Designing a minibinder for a thioesterase domain-containing protein

The binder covers a face of this thioesterase domain-containing protein made of beta strands and neighboring loops, where nonpolar side chains lie among charged and polar ones. All structures and binding outcomes here come from calculation, and none from a laboratory experiment.

Target sequence: MPADKLAADKLKADGWKIAETTGFLSLIGPLWERLKDGSLELALITEDKHHNRRGLVQGGVIMTFADRACGMAARFVSGKPTLATVQLDTHFVEAGKIGEILTTRPRVVRSTRSLIFITTEVTVEKRCIAMANGVFKILKTES

Starting binder: DDEDEFSEEAMRLFEELAASIEEDDDDEFSPEELRLLQEAWSEFQRWARRRGLDPEEAFEQFARRLAEVLEDD

Predicted structure:
């Protein structure tokens, strides 16, 4: 709890705000977001609820974090509210430790009428924890 | 000599996927479209590995080439 408060205070001081989420994302969260130099960024303070059997950040948490960040960027560039994740290819590079703050800044590689291609790195400060490549489909109707 | 040539199979899969997307009124990918995408990505990864591309570079090239096919017709 005290370490989480310190991490939250640091994020607030650096212009981060808690993102609105529901369901599974709220269970993983709180997620933090900011817009820096025109780029959307997402952050997650890792806590005990995020650990695997070895006491490290669970890979599924990292995948969920990357998917949410990529989806947010896809909605931002497309202006479309409804997207479906078609593919998220994740490469785990290094273990994340509980207490560390995950950050990510997705980059749109290509945007077409129907598909958006996004890549991102999940980092702790300057360490790359994982890389993810996503393909998202723009949905013509609300799902 | 054909080592620089982008896989003919991957291009065929790209064209088939693009045609399906244009003809399909459904919003979500069908199981067949998902299979085509996965097969195309697999073929592309084989091509990219032969050229020494890392995963991000491979994805960037995949995205660029598929987007070109999607936007040509």

The 73-residue binder begins with its third helix across target V109 and F117 and a loop beside target V86 and K137. Below, residues numbered up to 73 are the binder's, and higher numbers are the target's. Each design is made from and compared with the baseline, the best design so far.

1. What happens with F29→M/E68→D, given that loop residue F29 rests against target V86, L115 and K137, while E68 in helix 3 has no lasting contact? Prediction: The calculation favors the pair, which becomes the baseline. M29 keeps V86 and K137, and D68 forms a salt bridge with target R110. That bridge may help, though neither swap is tested alone.

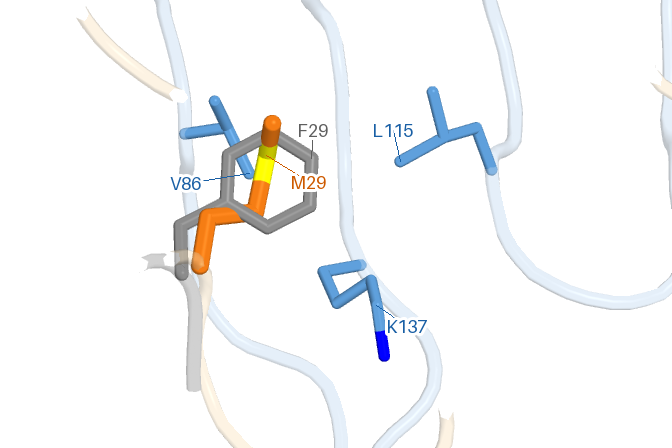
F29→M beside target V86, L115 and K137, with the old side chain gray, the new one orange and target residues blue. In every panel, a dashed line is a polar contact in that particular model; the text goes by what most predictions agree on, which may be fewer bonds.

2. Loop residue E28 touches target A84 and L139, and L70 in helix 3 touches L115. How does E28→D/L70→Y fare? Prediction: It is strongly disfavored. No reliable bound arrangement emerges, so contacts cannot show whether the shorter acid or the bulkier ring is responsible.

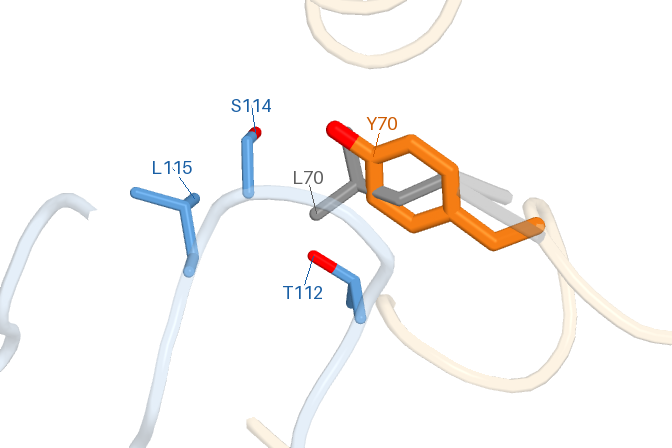
L70→Y with target T112, S114 and L115.

3. What about M29→V/L70→Q, where M29 meets target V86 and K137, and L70 meets L115? Prediction: These swaps are predicted to diminish binding greatly, and the binder cannot be placed with confidence. Shortening one nonpolar side chain and making another polar may weaken both patches.

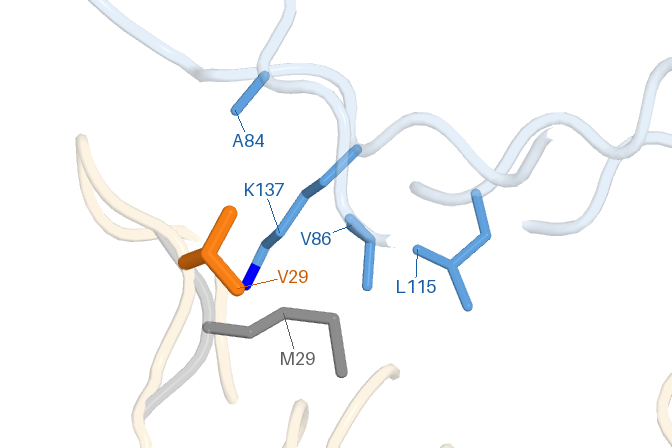
M29→V with target A84, V86, L115 and K137.

4. In helix 3, E60 bridges to target R107 and touches V109, while A67 sits against R110. What follows from E60→Q/A67→L? Prediction: The calculation heavily disfavors it and yields no trustworthy complex. Lost charge or crowding by leucine could be responsible.

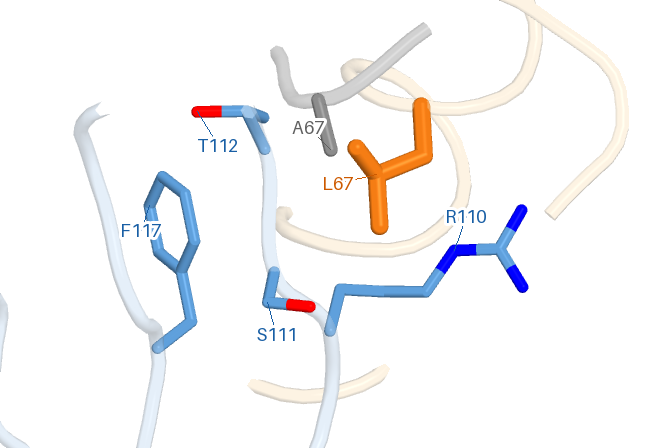
A67→L with target R110, S111, T112 and F117.

5. D27 has a backbone hydrogen bond with target K137, F59 nestles among V109, F117, I118 and N133 through V135, and A63 meets V109 and F117. What does D27→W/F59→Y/A63→L do? Prediction: Modelled binding diminishes sharply, with no dependable placement. All three side chains grow, so overcrowding is plausible but unproven.

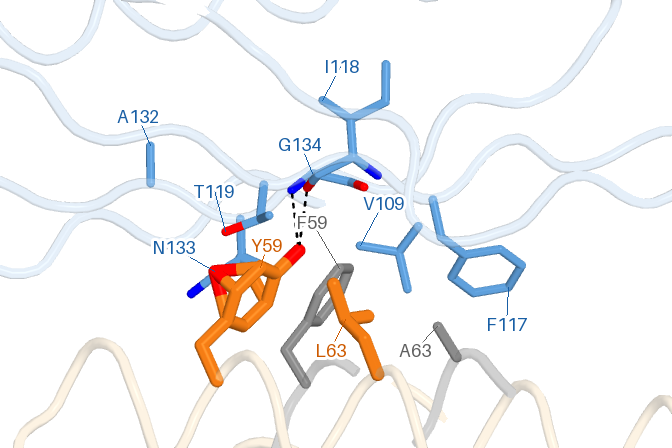
F59→Y/A63→L amid target V109, F117, I118, N133 and G134.

6. How does E60→V alone compare, replacing the acid that pairs with target R107 and leans on V109? Prediction: It is predicted to boost binding and is carried forward. V60 keeps V109 without the salt bridge, while L70 gains target F117 and F59 loses V109. A compact nonpolar neighbor for V109 seems worth more than this charge pair.

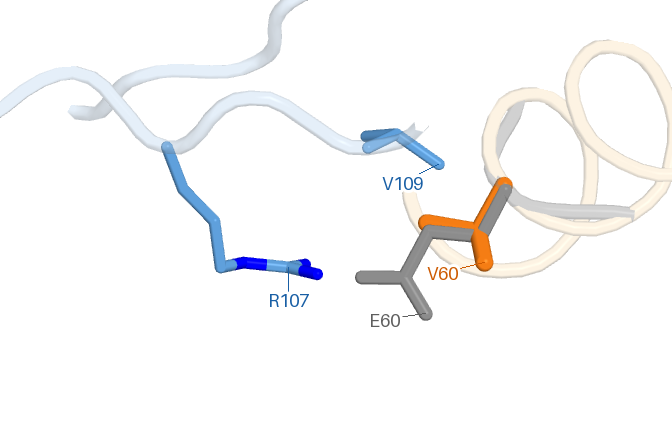
E60→V with target R107 and V109.

7. Loop residue D26 shares a backbone hydrogen bond with target T141, and L37 in helix 2 grazes V86, Q87 and V135. Where does D26→E/L37→M lead? Prediction: The design is disfavored. E26 has a backbone hydrogen bond with target K137 instead, and M37 still only brushes the surface, now including L115. The shifted loop contact might be the cost.

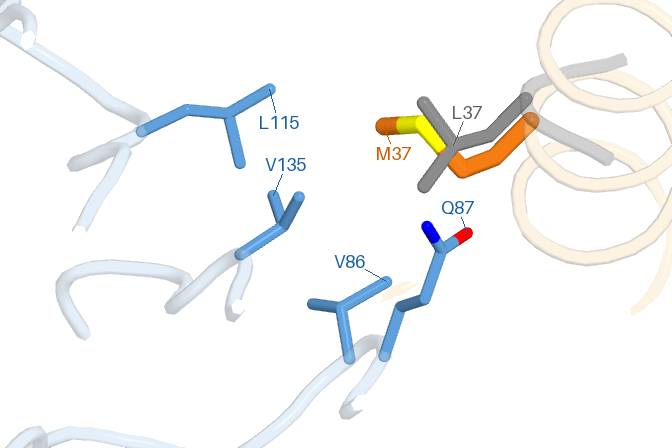
L37→M with target V86, Q87, L115 and V135.

8. E28 touches target L139, E56 bridges to R107, F59 occupies the patch around F117 and V135, and V60 meets V109. What comes of E28→M/E56→G/F59→R/V60→I? Prediction: Computed binding diminishes greatly, and the binder's position is uncertain. Burying a charge at position 59 is a likely problem, though glycine could also loosen the helix.

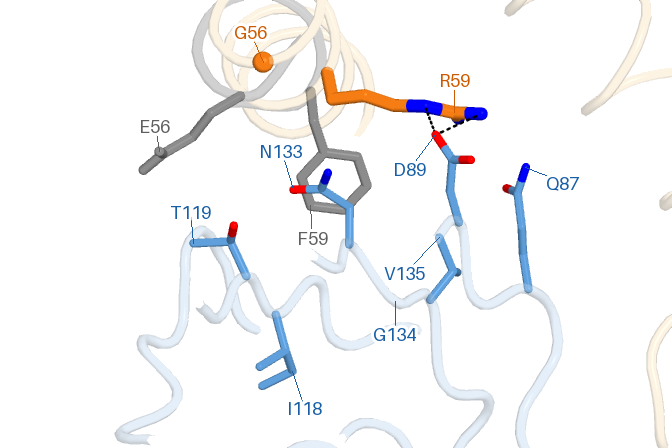
F59→R/E56→G with target Q87, D89, I118, T119, N133 and V135.

9. M29 contacts target V86 and K137, E43 in helix 2 has no steady partner, and in helix 3 P55 touches H91 and R64 skims R110. How does M29→L/E43→F/P55→E/R64→N perform? Prediction: It is favored, and all four swaps stay. L29 and E55 keep the old contacts, F43 remains unengaged, and N64 hydrogen-bonds with R110. Binder F62 also gains target F117. Replacing a positive charge near R110 with a hydrogen-bonding partner may contribute.

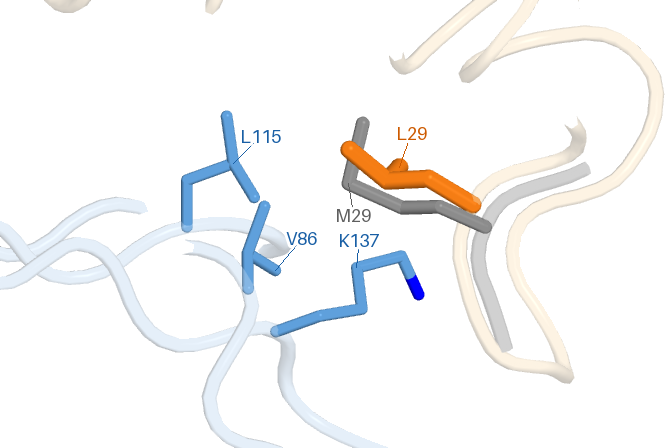
M29→L with target V86, L115 and K137.

10. What is the effect of D26→G/D27→E, where D26 bonds backbone to backbone with target K140 and touches T141, and D27 has a backbone bond with K137? Prediction: The swaps are expected to boost binding and enter the baseline. Both hydrogen bonds persist and the T141 contact goes, so the contacts do not explain the gain.

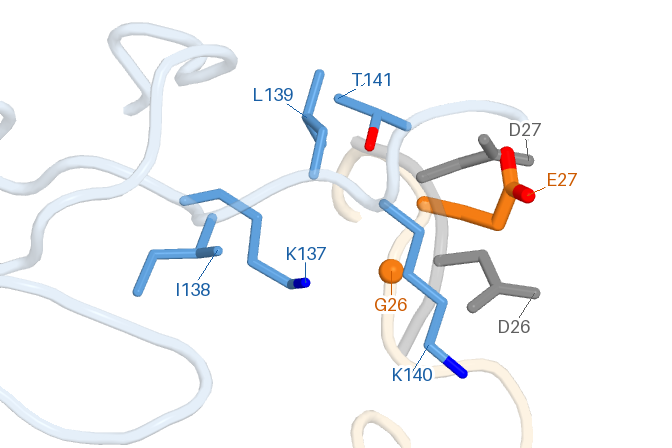
D26→G/D27→E along target K137 through T141.

11. In the loop, I21 lies against target L115 and G26 bonds to the backbone of K140. What does I21→T/G26→L bring? Prediction: The calculation strongly disfavors it. L26 keeps the bond and rests against K140, but T21 has no stable contact and L70 loses target T112. Lost nonpolar contact or reduced loop flexibility could account for this.

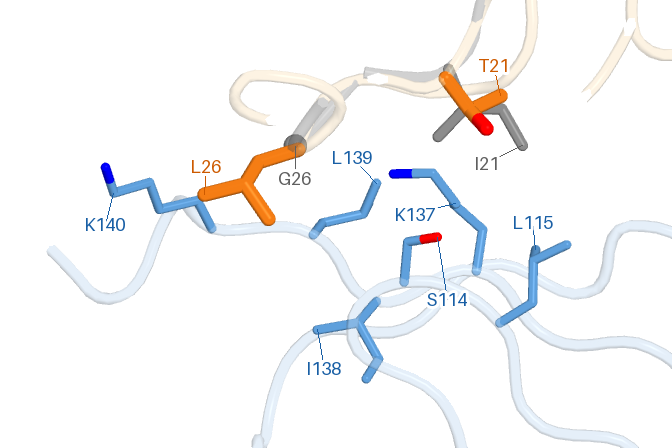
G26→L/I21→T with target S114, L115, K137 and K140.

12. E22 in the loop has no persistent target contact. Does E22→D matter? Prediction: Computed binding is essentially unchanged, and the baseline stands. D22 also finds no partner, which probably explains the indifference despite small contact shifts elsewhere.

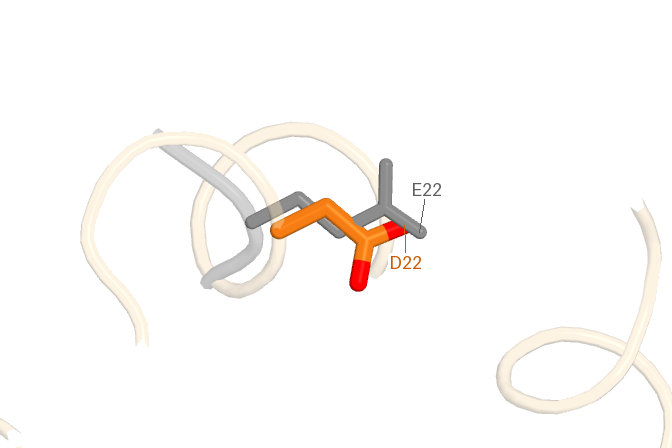
E22→D, with no target residue near enough to draw.

13. D25 bridges to target K137, A40 in helix 2 lacks steady contact, and E56 bridges to R107 and touches T119 near the like-charged E121. What results from D25→G/A40→G/E56→R? Prediction: The calculation favors this design, making it the baseline. G25 has a backbone hydrogen bond with K137, and R56 only skims R107, T119 and N133. A more pliable loop or relief from E121 repulsion may outweigh the lost salt bridges.

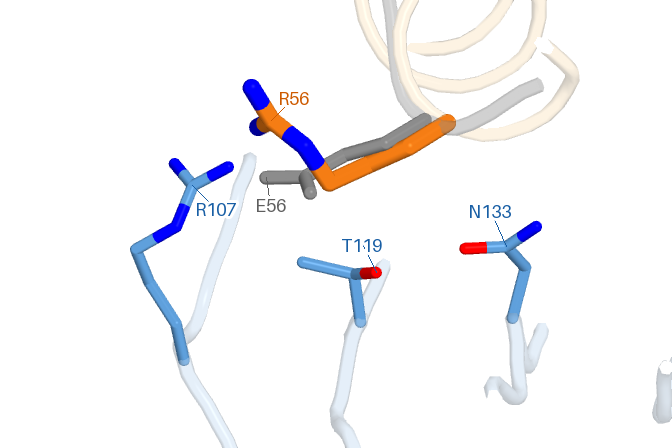
E56→R with target R107, T119 and N133.

14. L29 rests on target V86 and K137, while E71 in helix 3 bridges to R110 and touches T112. How about L29→D/E71→D? Prediction: It is predicted to diminish binding severely. D71 preserves its contacts, but D29 disengages, even as binder S30 and E33 pick up K137. Losing the nonpolar side chain at 29 is the likelier cause.

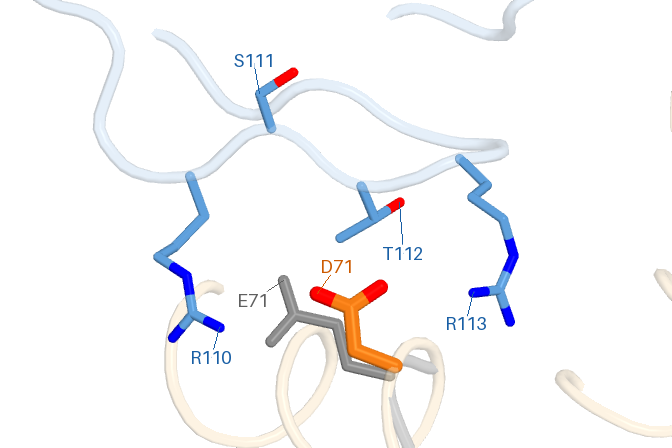
E71→D with target R110, S111, T112 and R113.

15. E22 now has a backbone bond with target K137, E28 touches A84 and L139, W41 in helix 2 hydrogen-bonds to D89, and E71 meets R110 and T112. What does E22→A/E28→V/W41→R/E71→D yield? Prediction: The combination is disfavored. A22 merely grazes K140, V28 trades its packing for a backbone bond with K137, R41 engages Q87 and D89, and D71 keeps its partners. G26 exchanges its K140 bond for one with K137, so loop rearrangement may be responsible.

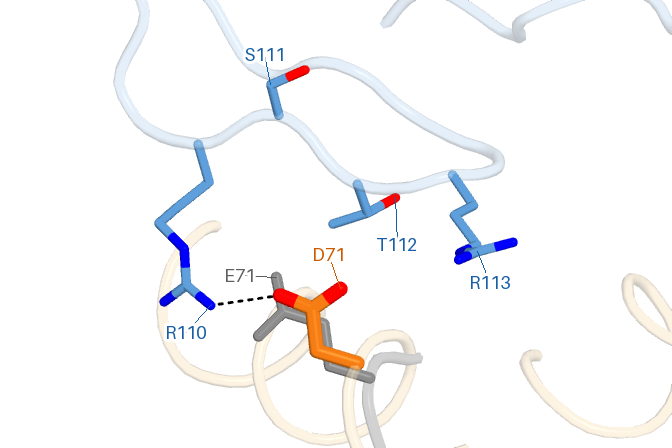
E71→D beside target R110 through R113.

16. I21 nestles against target S114, L115 and K137, and F62 in helix 3 against F117. How does I21→H/F62→M turn out? Prediction: Modelled binding diminishes. H21 adds a hydrogen bond to S114 but leaves L115, while M62 retains F117. F59 also loses target V109, and L70 loses T112. The polar bond apparently cannot replace the lost packing.

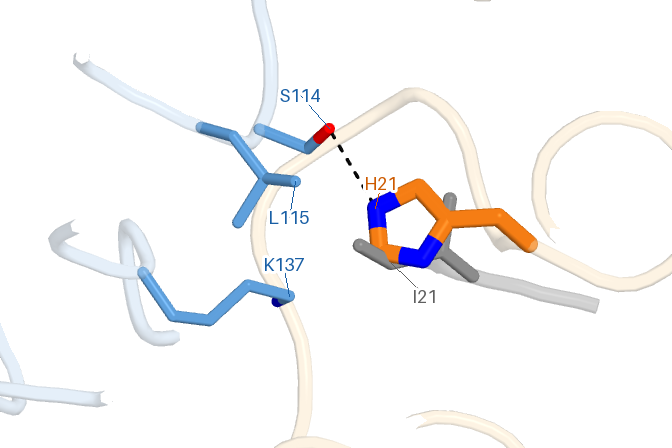
I21→H with target S114, L115 and K137.

17. With I21 on that same patch and E28 against target A84 and L139, what does I21→A/E28→V do? Prediction: It is heavily disfavored by the calculation. A21 has no lasting contact, V28 makes only glancing ones, and G26 loses its bond to target K140. Shorter side chains probably leave the loop poorly seated.

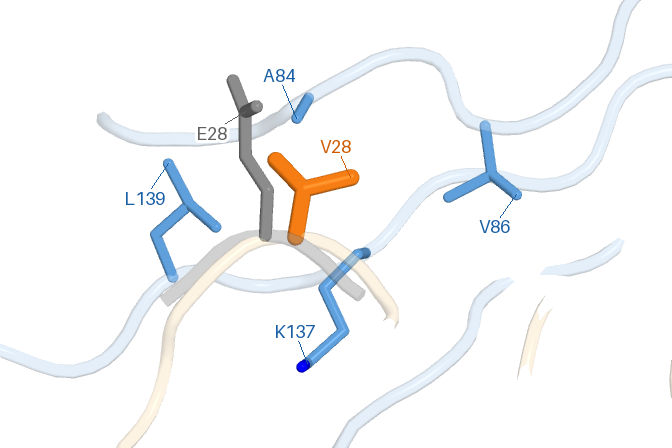
E28→V with target A84, V86, K137 and L139.

18. R56 brushes target R107, T119 and N133, F62 and L66 meet F117, and A67 meets R110. What happens with R56→Q/F62→Y/L66→M/A67→K? Prediction: The set is predicted to diminish binding greatly. Those contacts survive, M66 adds L115, and K67 bonds to the S111 backbone. However, N64 loses its backbone bond with R110, D68 its salt bridge, and L70 its contact with L115. A long positive side chain beside R110 may disrupt this network, though no swap is isolated.

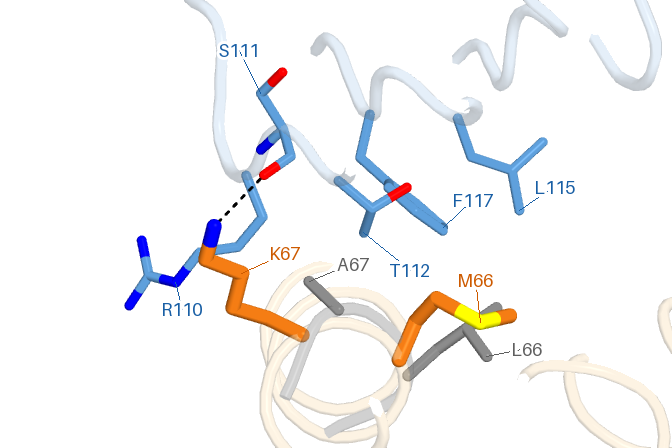
A67→K/L66→M with target R110, S111, T112, L115 and F117.

The best overall is design 13, which the calculation strongly favors over the start. It carries D25→G/D26→G/D27→E/F29→L/A40→G/E43→F/P55→E/E56→R/E60→V/R64→N/E68→D, and its interface is predicted with confidence.

Final binder: DDEDEFSEEAMRLFEELAASIEEDGGEELSPEELRLLQEGWSFFQRWARRRGLDEREAFVQFANRLADVLEDD

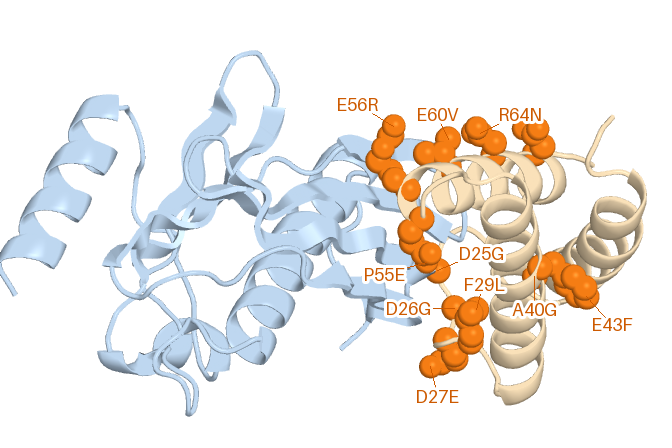
The whole final complex, with the target pale blue, the binder pale orange and side chains that differ from the start as orange spheres.

Against this target, the predictions favor a nonpolar helix face over V109, L115, F117 and V135, supplied by binder F59, V60, F62, A63, L66 and L70. Valine at 60 is the only gain traced to a single swap, so the other preferences are inferred from combinations. Around target R110, the favored arrangement is a hydrogen-bonding N64, a small A67 and acids at 68 and 71.

In the binder's loop, the predictions favor substantial nonpolar side chains at 21 and 29, glutamate at 28, and glycines at 25 and 26, whose backbones bond with target K137 and K140. Acidic E23 and D24 pair with target R113, though neither is varied. Disfavored designs suggest avoiding small or polar residues at 21, valine or aspartate at 29, polar groups at 59 or 70, and added bulk at 63 or 67.